Interviewer: The target is bacterial D,D-heptose 1,7-bisphosphate phosphatase: MRRAVFLDRDGVLNSNIWNPATGAYESPLRPEQFELLPKVISALHLLQDDGYLLFLVSNQPNYAKGKATMRTLDAIHRRLETAMLEACISFAAYYYCLHHPLVTGDCFCRKPSPYFLLKARDLFALDLRQSWMIGDRQTDIECGLAAGARTIGIGALFPPAAEADHIAADLWQAAQIIVRDLNS

The starting minibinder is: MIPASKLKEKYEEYKEEAKKDKEEGIAMIRMSLRINSKKEIARAGDEEKKKEYLEVIEEKEKVLKELE

Co-folded model of the target and the binder:
Amino acid sequence: MRRAVFLDRDGVLNSNIWNPATGAYESPLRPEQFELLPKVISALHLLQDDGYLLFLVSNQPNYAKGKATMRTLDAIHRRLETAMLEACISFAAYYYCLHHPLVTGDCFCRKPSPYFLLKARDLFALDLRQSWMIGDRQTDIECGLAAGARTIGIGALFPPAAEADHIAADLWQAAQIIVRDLNS
Amino acid sequence: MIPASKLKEKYEEYKEEAKKDKEEGIAMIRMSLRINSKKEIARAGDEEKKKEYLEVIEEKEKVLKELE
Repeated sequence: MRRAVFLDRDGVLNSNIWNPATGAYESPLRPEQFELLPKVISALHLLQDDGYLLFLVSNQPNYAKGKATMRTLDAIHRRLETAMLEACISFAAYYYCLHHPLVTGDCFCRKPSPYFLLKARDLFALDLRQSWMIGDRQTDIECGLAAGARTIGIGALFPPAAEADHIAADLWQAAQIIVRDLNS
Repeated sequence: MIPASKLKEKYEEYKEEAKKDKEEGIAMIRMSLRINSKKEIARAGDEEKKKEYLEVIEEKEKVLKELE
């Protein structure tokens, strides 16, 4: 069976954006706001070179909430995809939940639901016990734990979830933890 | 996996949206194809279900190509 790293997008791959109207750090609202964080490409190469399949798992509710058009969400994704292609980074899949419980009702895919991790397990024959979920929100860590994956919390803008197996300052540090893990 | 009929229902909704706003409909179809890809369907265990899914996905790829 193969091993995977499941990655949140905002706060892990790209910067969160300060929104003064809401007083919060949020997903980019326009493609021009999408910027990779430092050392992300190096971190992804380290993981890919160690034999991990890469998956994106992201809650992107702004279309449902009326804060973005679908063409805006698509344009932001295409900036990510172009950056990955140019850096020779190959994601096995990009999983987005586009729902929001207060607008579209309950769904089966929004994190902390482990749906996309279990889907990837079945489609790609993954051993989740040898796989990792990395995120900067508590719901990312809950998602990984619910799927039986190992977890790393990114402790940059938000306090890292206490139940995470490891804490890292950024994706580069997380990648080092993963490739140096003797239990892999 | 969701039933193929539900996948088809969502694509029909996106086709109707494309009649109102072509660029928005294209984006909806692209995002759907990222989430429900041919790679995903290739691993379906039931050949009849696989065929149903592939037909829906192939129709949406054709519609996307016509709109672009």

Designer: Every structure and binding outcome here is predicted, not measured.

Interviewer: Is E40R harmful or helpful to the complex?

Designer: Very harmful, by prediction. Binder E40 forms a salt bridge with target K119 and rests against L123. Arginine would put a positive charge beside that lysine, a plausible cause, though the variant has no reliable pose to inspect.

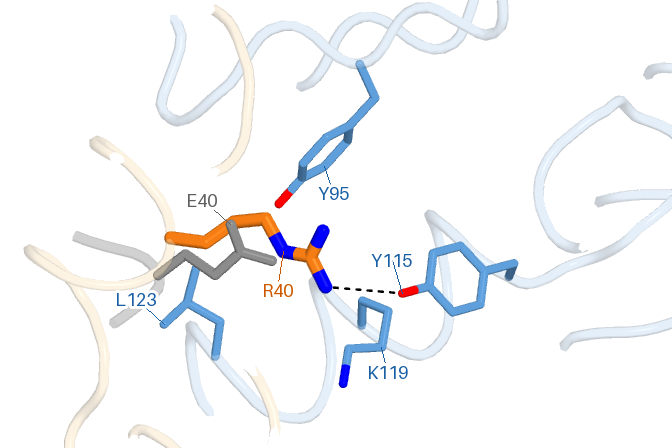
E40R near target Y95, Y115, K119 and L123, with the old side chain gray, the new one orange and target residues blue. The close-ups each come from a single predicted structure, whose polar contacts are dashed; the text follows the consensus of the predictions, so the two can differ.

Interviewer: Would R43E hurt how the binder sticks?

Designer: No, likely no real effect. It removes a positive charge near target R2, but the glutamate forms no salt bridge, and it keeps contact with target F124 while losing L123. Those effects may cancel. The starting design remains the parent.

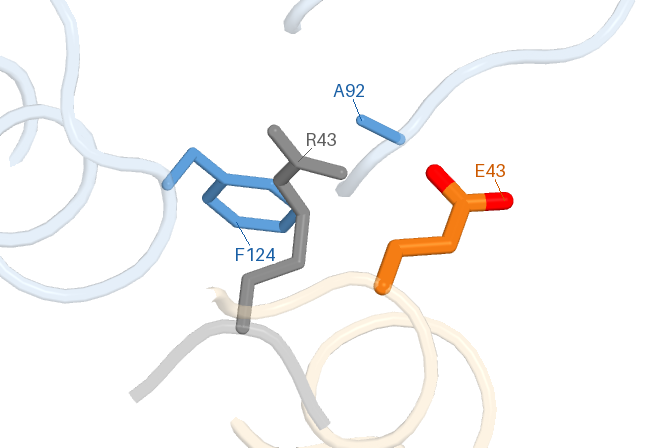
R43E with target A92 and F124, the old binder laid onto the new pose.

Interviewer: Any binding benefit from A44V?

Designer: Yes, a large predicted benefit. Binder A44, in a loop, has no steady target contact, and valine only grazes target L123. Binder M1 also meets target K119, and binder R43 no longer sits near target R2. These small changes don't fully explain the gain. This becomes the parent.

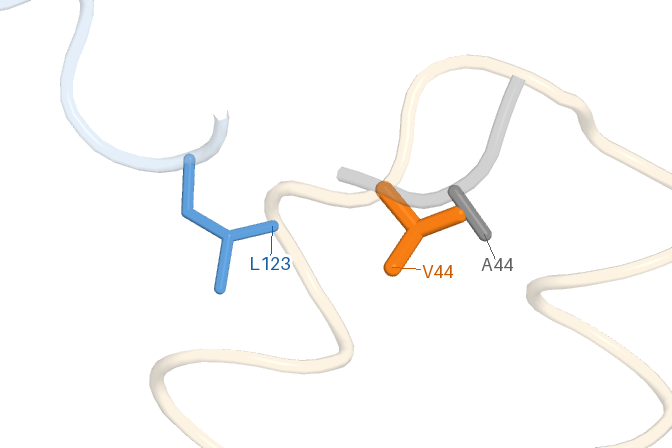
A44V with target L123.

Interviewer: Does the K38R variant bind more tightly or more loosely than the parent?

Designer: Neither; it's predicted to bind about as well. Both side chains are positive, and neither steadily touches the target from this spot in helix 3. The parent keeps K38.

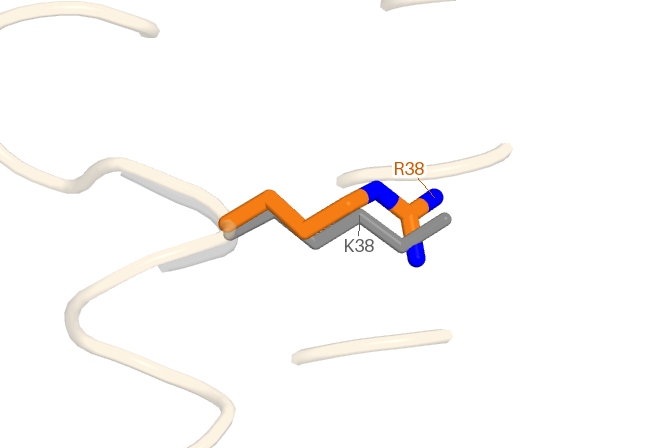
K38R, with no target residue close enough to draw.

Interviewer: Would E24L+A27S be expected to raise or lower binding?

Designer: Lower it sharply, most likely. Both sit in binder helix 2. E24 hydrogen-bonds to the backbone of target M70 and R71 and forms a salt bridge with R71, and leucine can do neither. Binder A27 nestles against target M70, R71 and D74, where serine would add a polar group. No dependable pose emerges, and this step can't divide the blame. Both swaps are dropped.

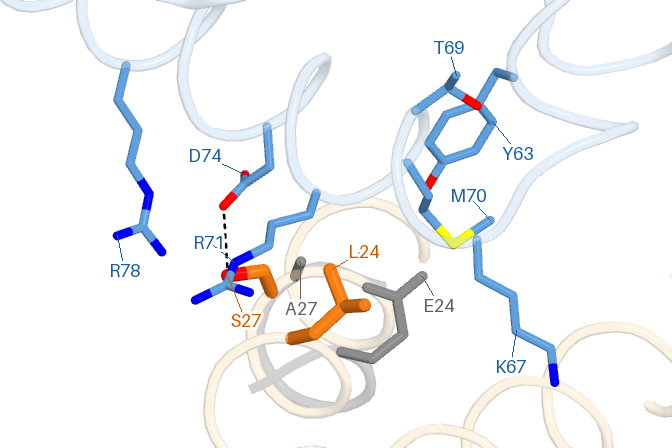
E24L+A27S with target residues including T69, M70, R71 and D74.

Interviewer: Is R34N+R43E harmful or helpful?

Designer: Helpful, in the prediction. In helix 2, N34 gives up arginine's salt bridge with target D74, but keeps a hydrogen bond to H77 and removes a like charge near R78. In helix 3, E43 now pairs with target R2 while lying against L123 and F124. Better charge matching may explain it, but this step isolates neither swap. Both join the parent.

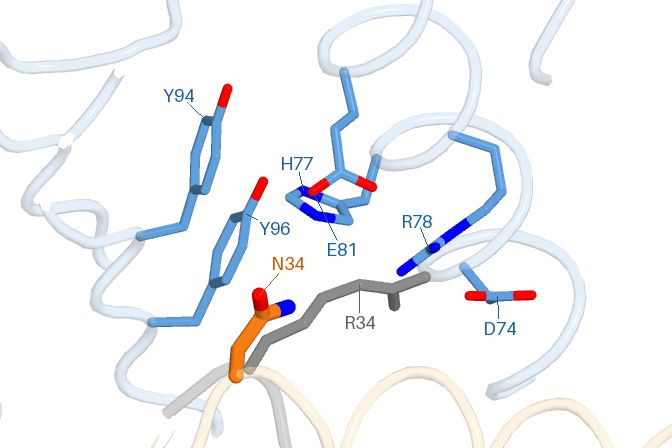
R34N with target residues including D74, H77 and R78.

Interviewer: Would N34K+E43Q hurt binding?

Designer: Yes, it's predicted to hurt badly. Binder K34 regains the salt bridge with target D74 but lacks the hydrogen bond to H77. Binder Q43 offers target R2 a hydrogen bond in place of a salt bridge. Either loss could matter, and the parent stands.

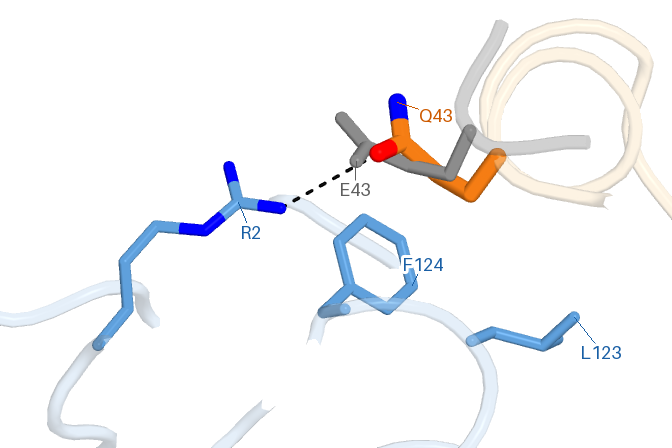
E43Q with target R2, L123 and F124.

Interviewer: Any benefit from M28F?

Designer: None. It's a large predicted liability. Binder M28, in helix 2, leans on target M70, and phenylalanine reaches Y63 as well. But binder N34 loses its hydrogen bond to target H77, and binder E43 leaves target L123. The rigid ring may unsettle the wider fit, so M28 stays.

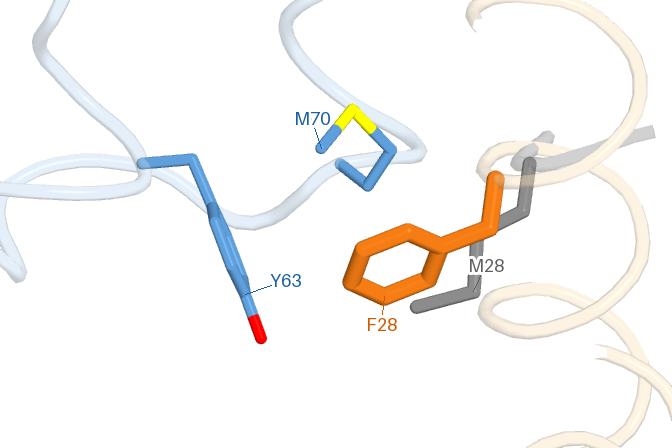
M28F with target Y63 and M70.

Interviewer: Does A27Q make binding tighter or looser?

Designer: Much looser, by prediction, with no trustworthy pose. Binder A27 fits its lone methyl against target M70, R71 and D74, so I infer there is too little room for glutamine. Alanine stays.

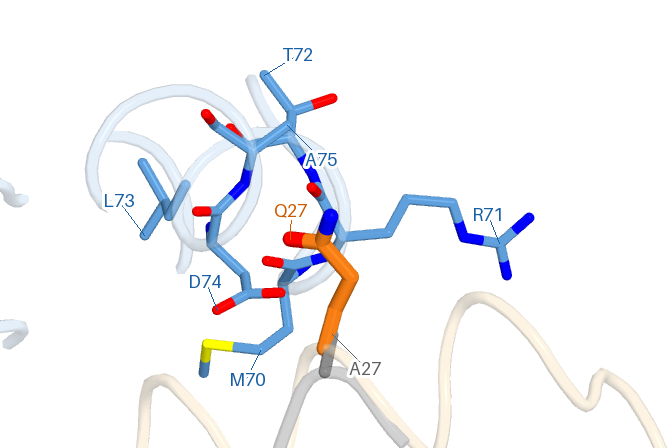
A27Q laid onto the earlier design's pose, with target residues including M70, R71 and D74.

Interviewer: Relative to the parent, should Y11L raise or lower binding?

Designer: Raise it, most likely. Neither tyrosine nor leucine steadily touches the target from this helix 1 position, so the contacts don't explain it. An effect on the binder's own fold is possible. Y11L is carried forward.

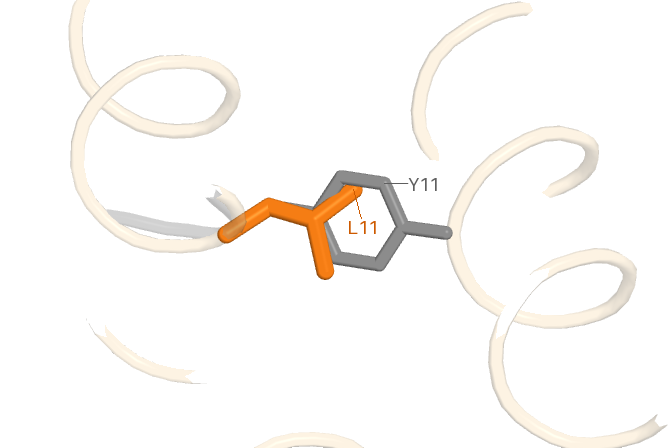
Y11L, with no target residue close enough to draw.

Interviewer: Does E24L+E40Y harm or help the complex?

Designer: It's predicted to do great harm. Binder L24 touches only target M70, giving up the backbone hydrogen bonds and the R71 salt bridge. Binder Y40 loses the salt bridge with target K119 and the hydrogen bond to Y95, settling against L53, S90, F91, A92 and F124 as the pose shifts. New packing apparently can't replace those polar anchors, though each swap's share is unclear. Neither is kept.

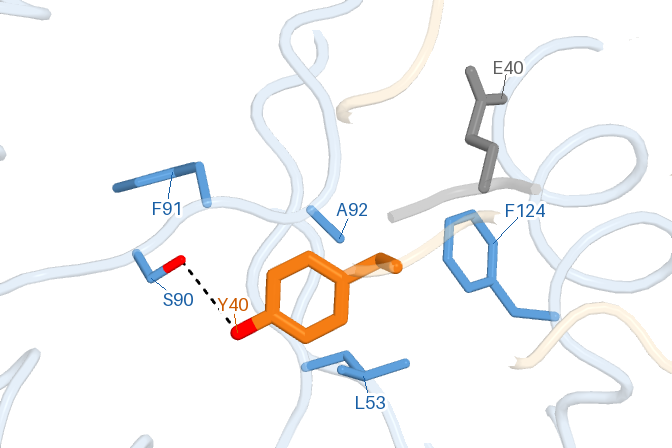
E40Y with target L53, S90, F91, A92 and F124, the old binder laid onto the new pose.

Interviewer: Would E43R hurt the binder's hold?

Designer: Yes, a large loss is predicted. Arginine still lies against target L123 and F124, but the R2 salt bridge goes, and binder K39 loses target S90 and A92. That suggests the negative charge matters in this parent, which keeps E43. Since R43E is neutral in the starting design, its value seems to depend on the surrounding sequence.

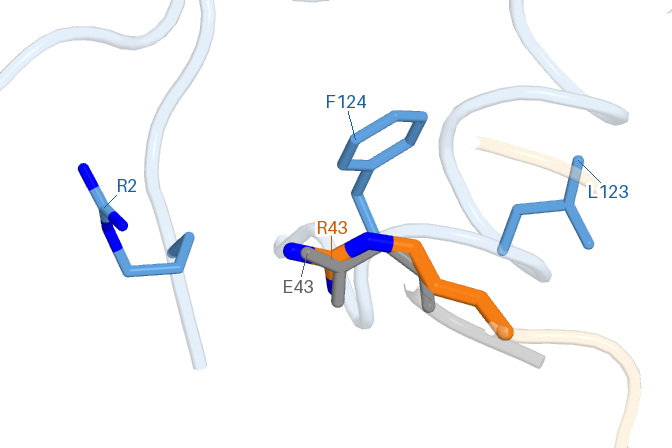
E43R with target R2, L123 and F124.

Interviewer: Any gain from N34Y?

Designer: No predicted benefit, and no harm. Tyrosine trades the hydrogen bond with target H77 for one with D74 and rests against both. The position seems to have room for a larger uncharged side chain, but the parent keeps N34.

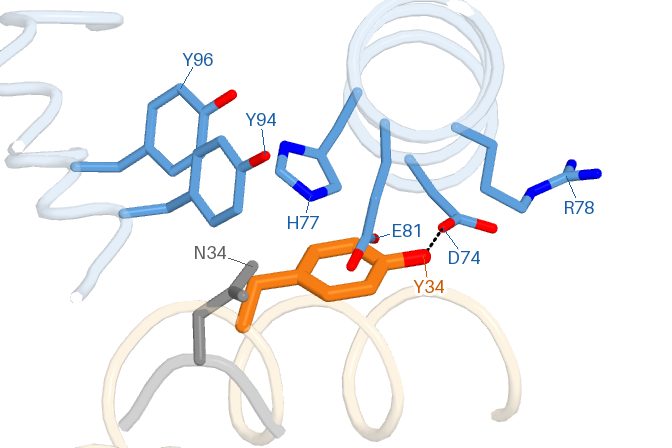
N34Y with target residues including D74, H77 and R78.

Interviewer: Does the K60M variant hold on more tightly or more loosely?

Designer: Far more loosely, as modelled. Neither residue makes steady target contact from helix 4. Contacts shift elsewhere, with binder A27 losing target D74 and binder M31 losing target H77, but why this swap would cause that is unclear. K60 stays.

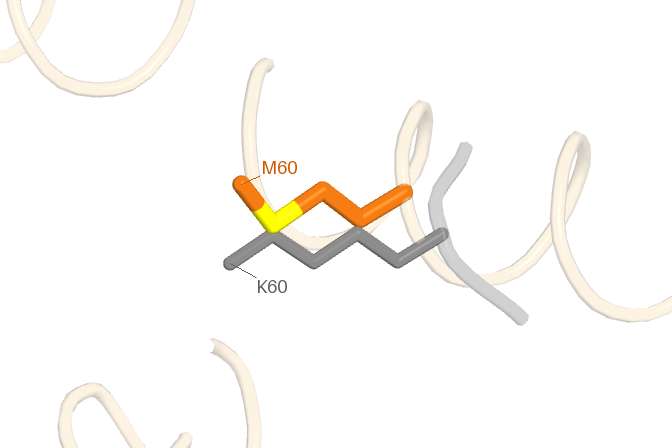
K60M, with no target residue close enough to draw.

Interviewer: Would you expect E24Q to raise or lower binding?

Designer: Lower it greatly, most likely. Glutamine is nearly glutamate's size, yet it only brushes target Y63, T69, M70 and R71. The salt bridge and backbone hydrogen bonds vanish, suggesting that this site needs the carboxylate itself. That also fits both variants containing E24L. The parent keeps E24.

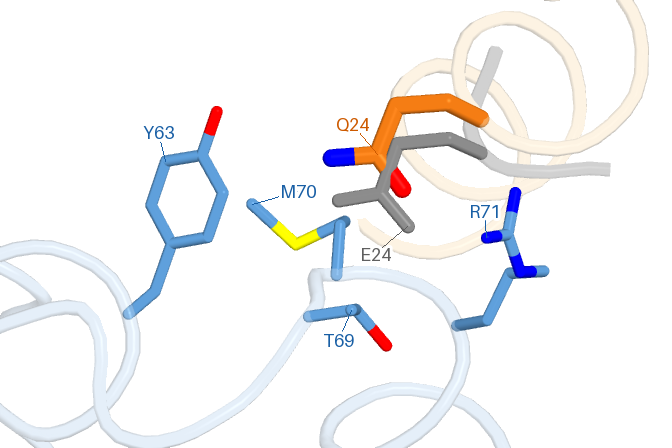
E24Q with target Y63, T69, M70 and R71.

Interviewer: Which design comes out best overall?

Designer: The one carrying Y11L+R34N+R43E+A44V, predicted to bind far better than the start, with a confidently modelled interface: MIPASKLKEKLEEYKEEAKKDKEEGIAMIRMSLNINSKKEIAEVGDEEKKKEYLEVIEEKEKVLKELE

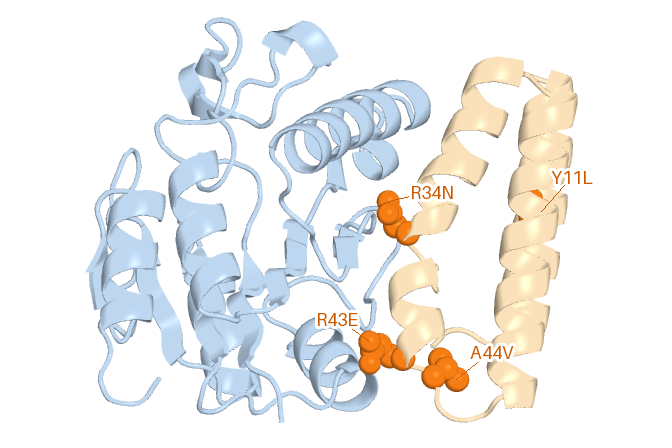
The final complex, with the target pale blue, the binder pale orange and side chains differing from the start as orange spheres.

Interviewer: What does this target want from a binder?

Designer: The predictions favor glutamates facing its positive residues: binder E24 at target R71 and the adjoining backbone, binder E40 at target K119 and Y95, and binder E43 at target R2. The latter two also lie against target L123 and F124.

Along binder helix 2, they favor a small alanine at 27 and a flexible methionine at 28, both against target M70. Binder R30 and M31 also contact target D74, though no swap tests them. At binder 34, an uncharged hydrogen-bonding residue suits, either asparagine or tyrosine. Binder V44, L11 and K60 are favored despite little or no target contact.

They weigh against removing those negative charges, adding bulk at 27 or 28, and trading polar anchors for hydrophobic packing.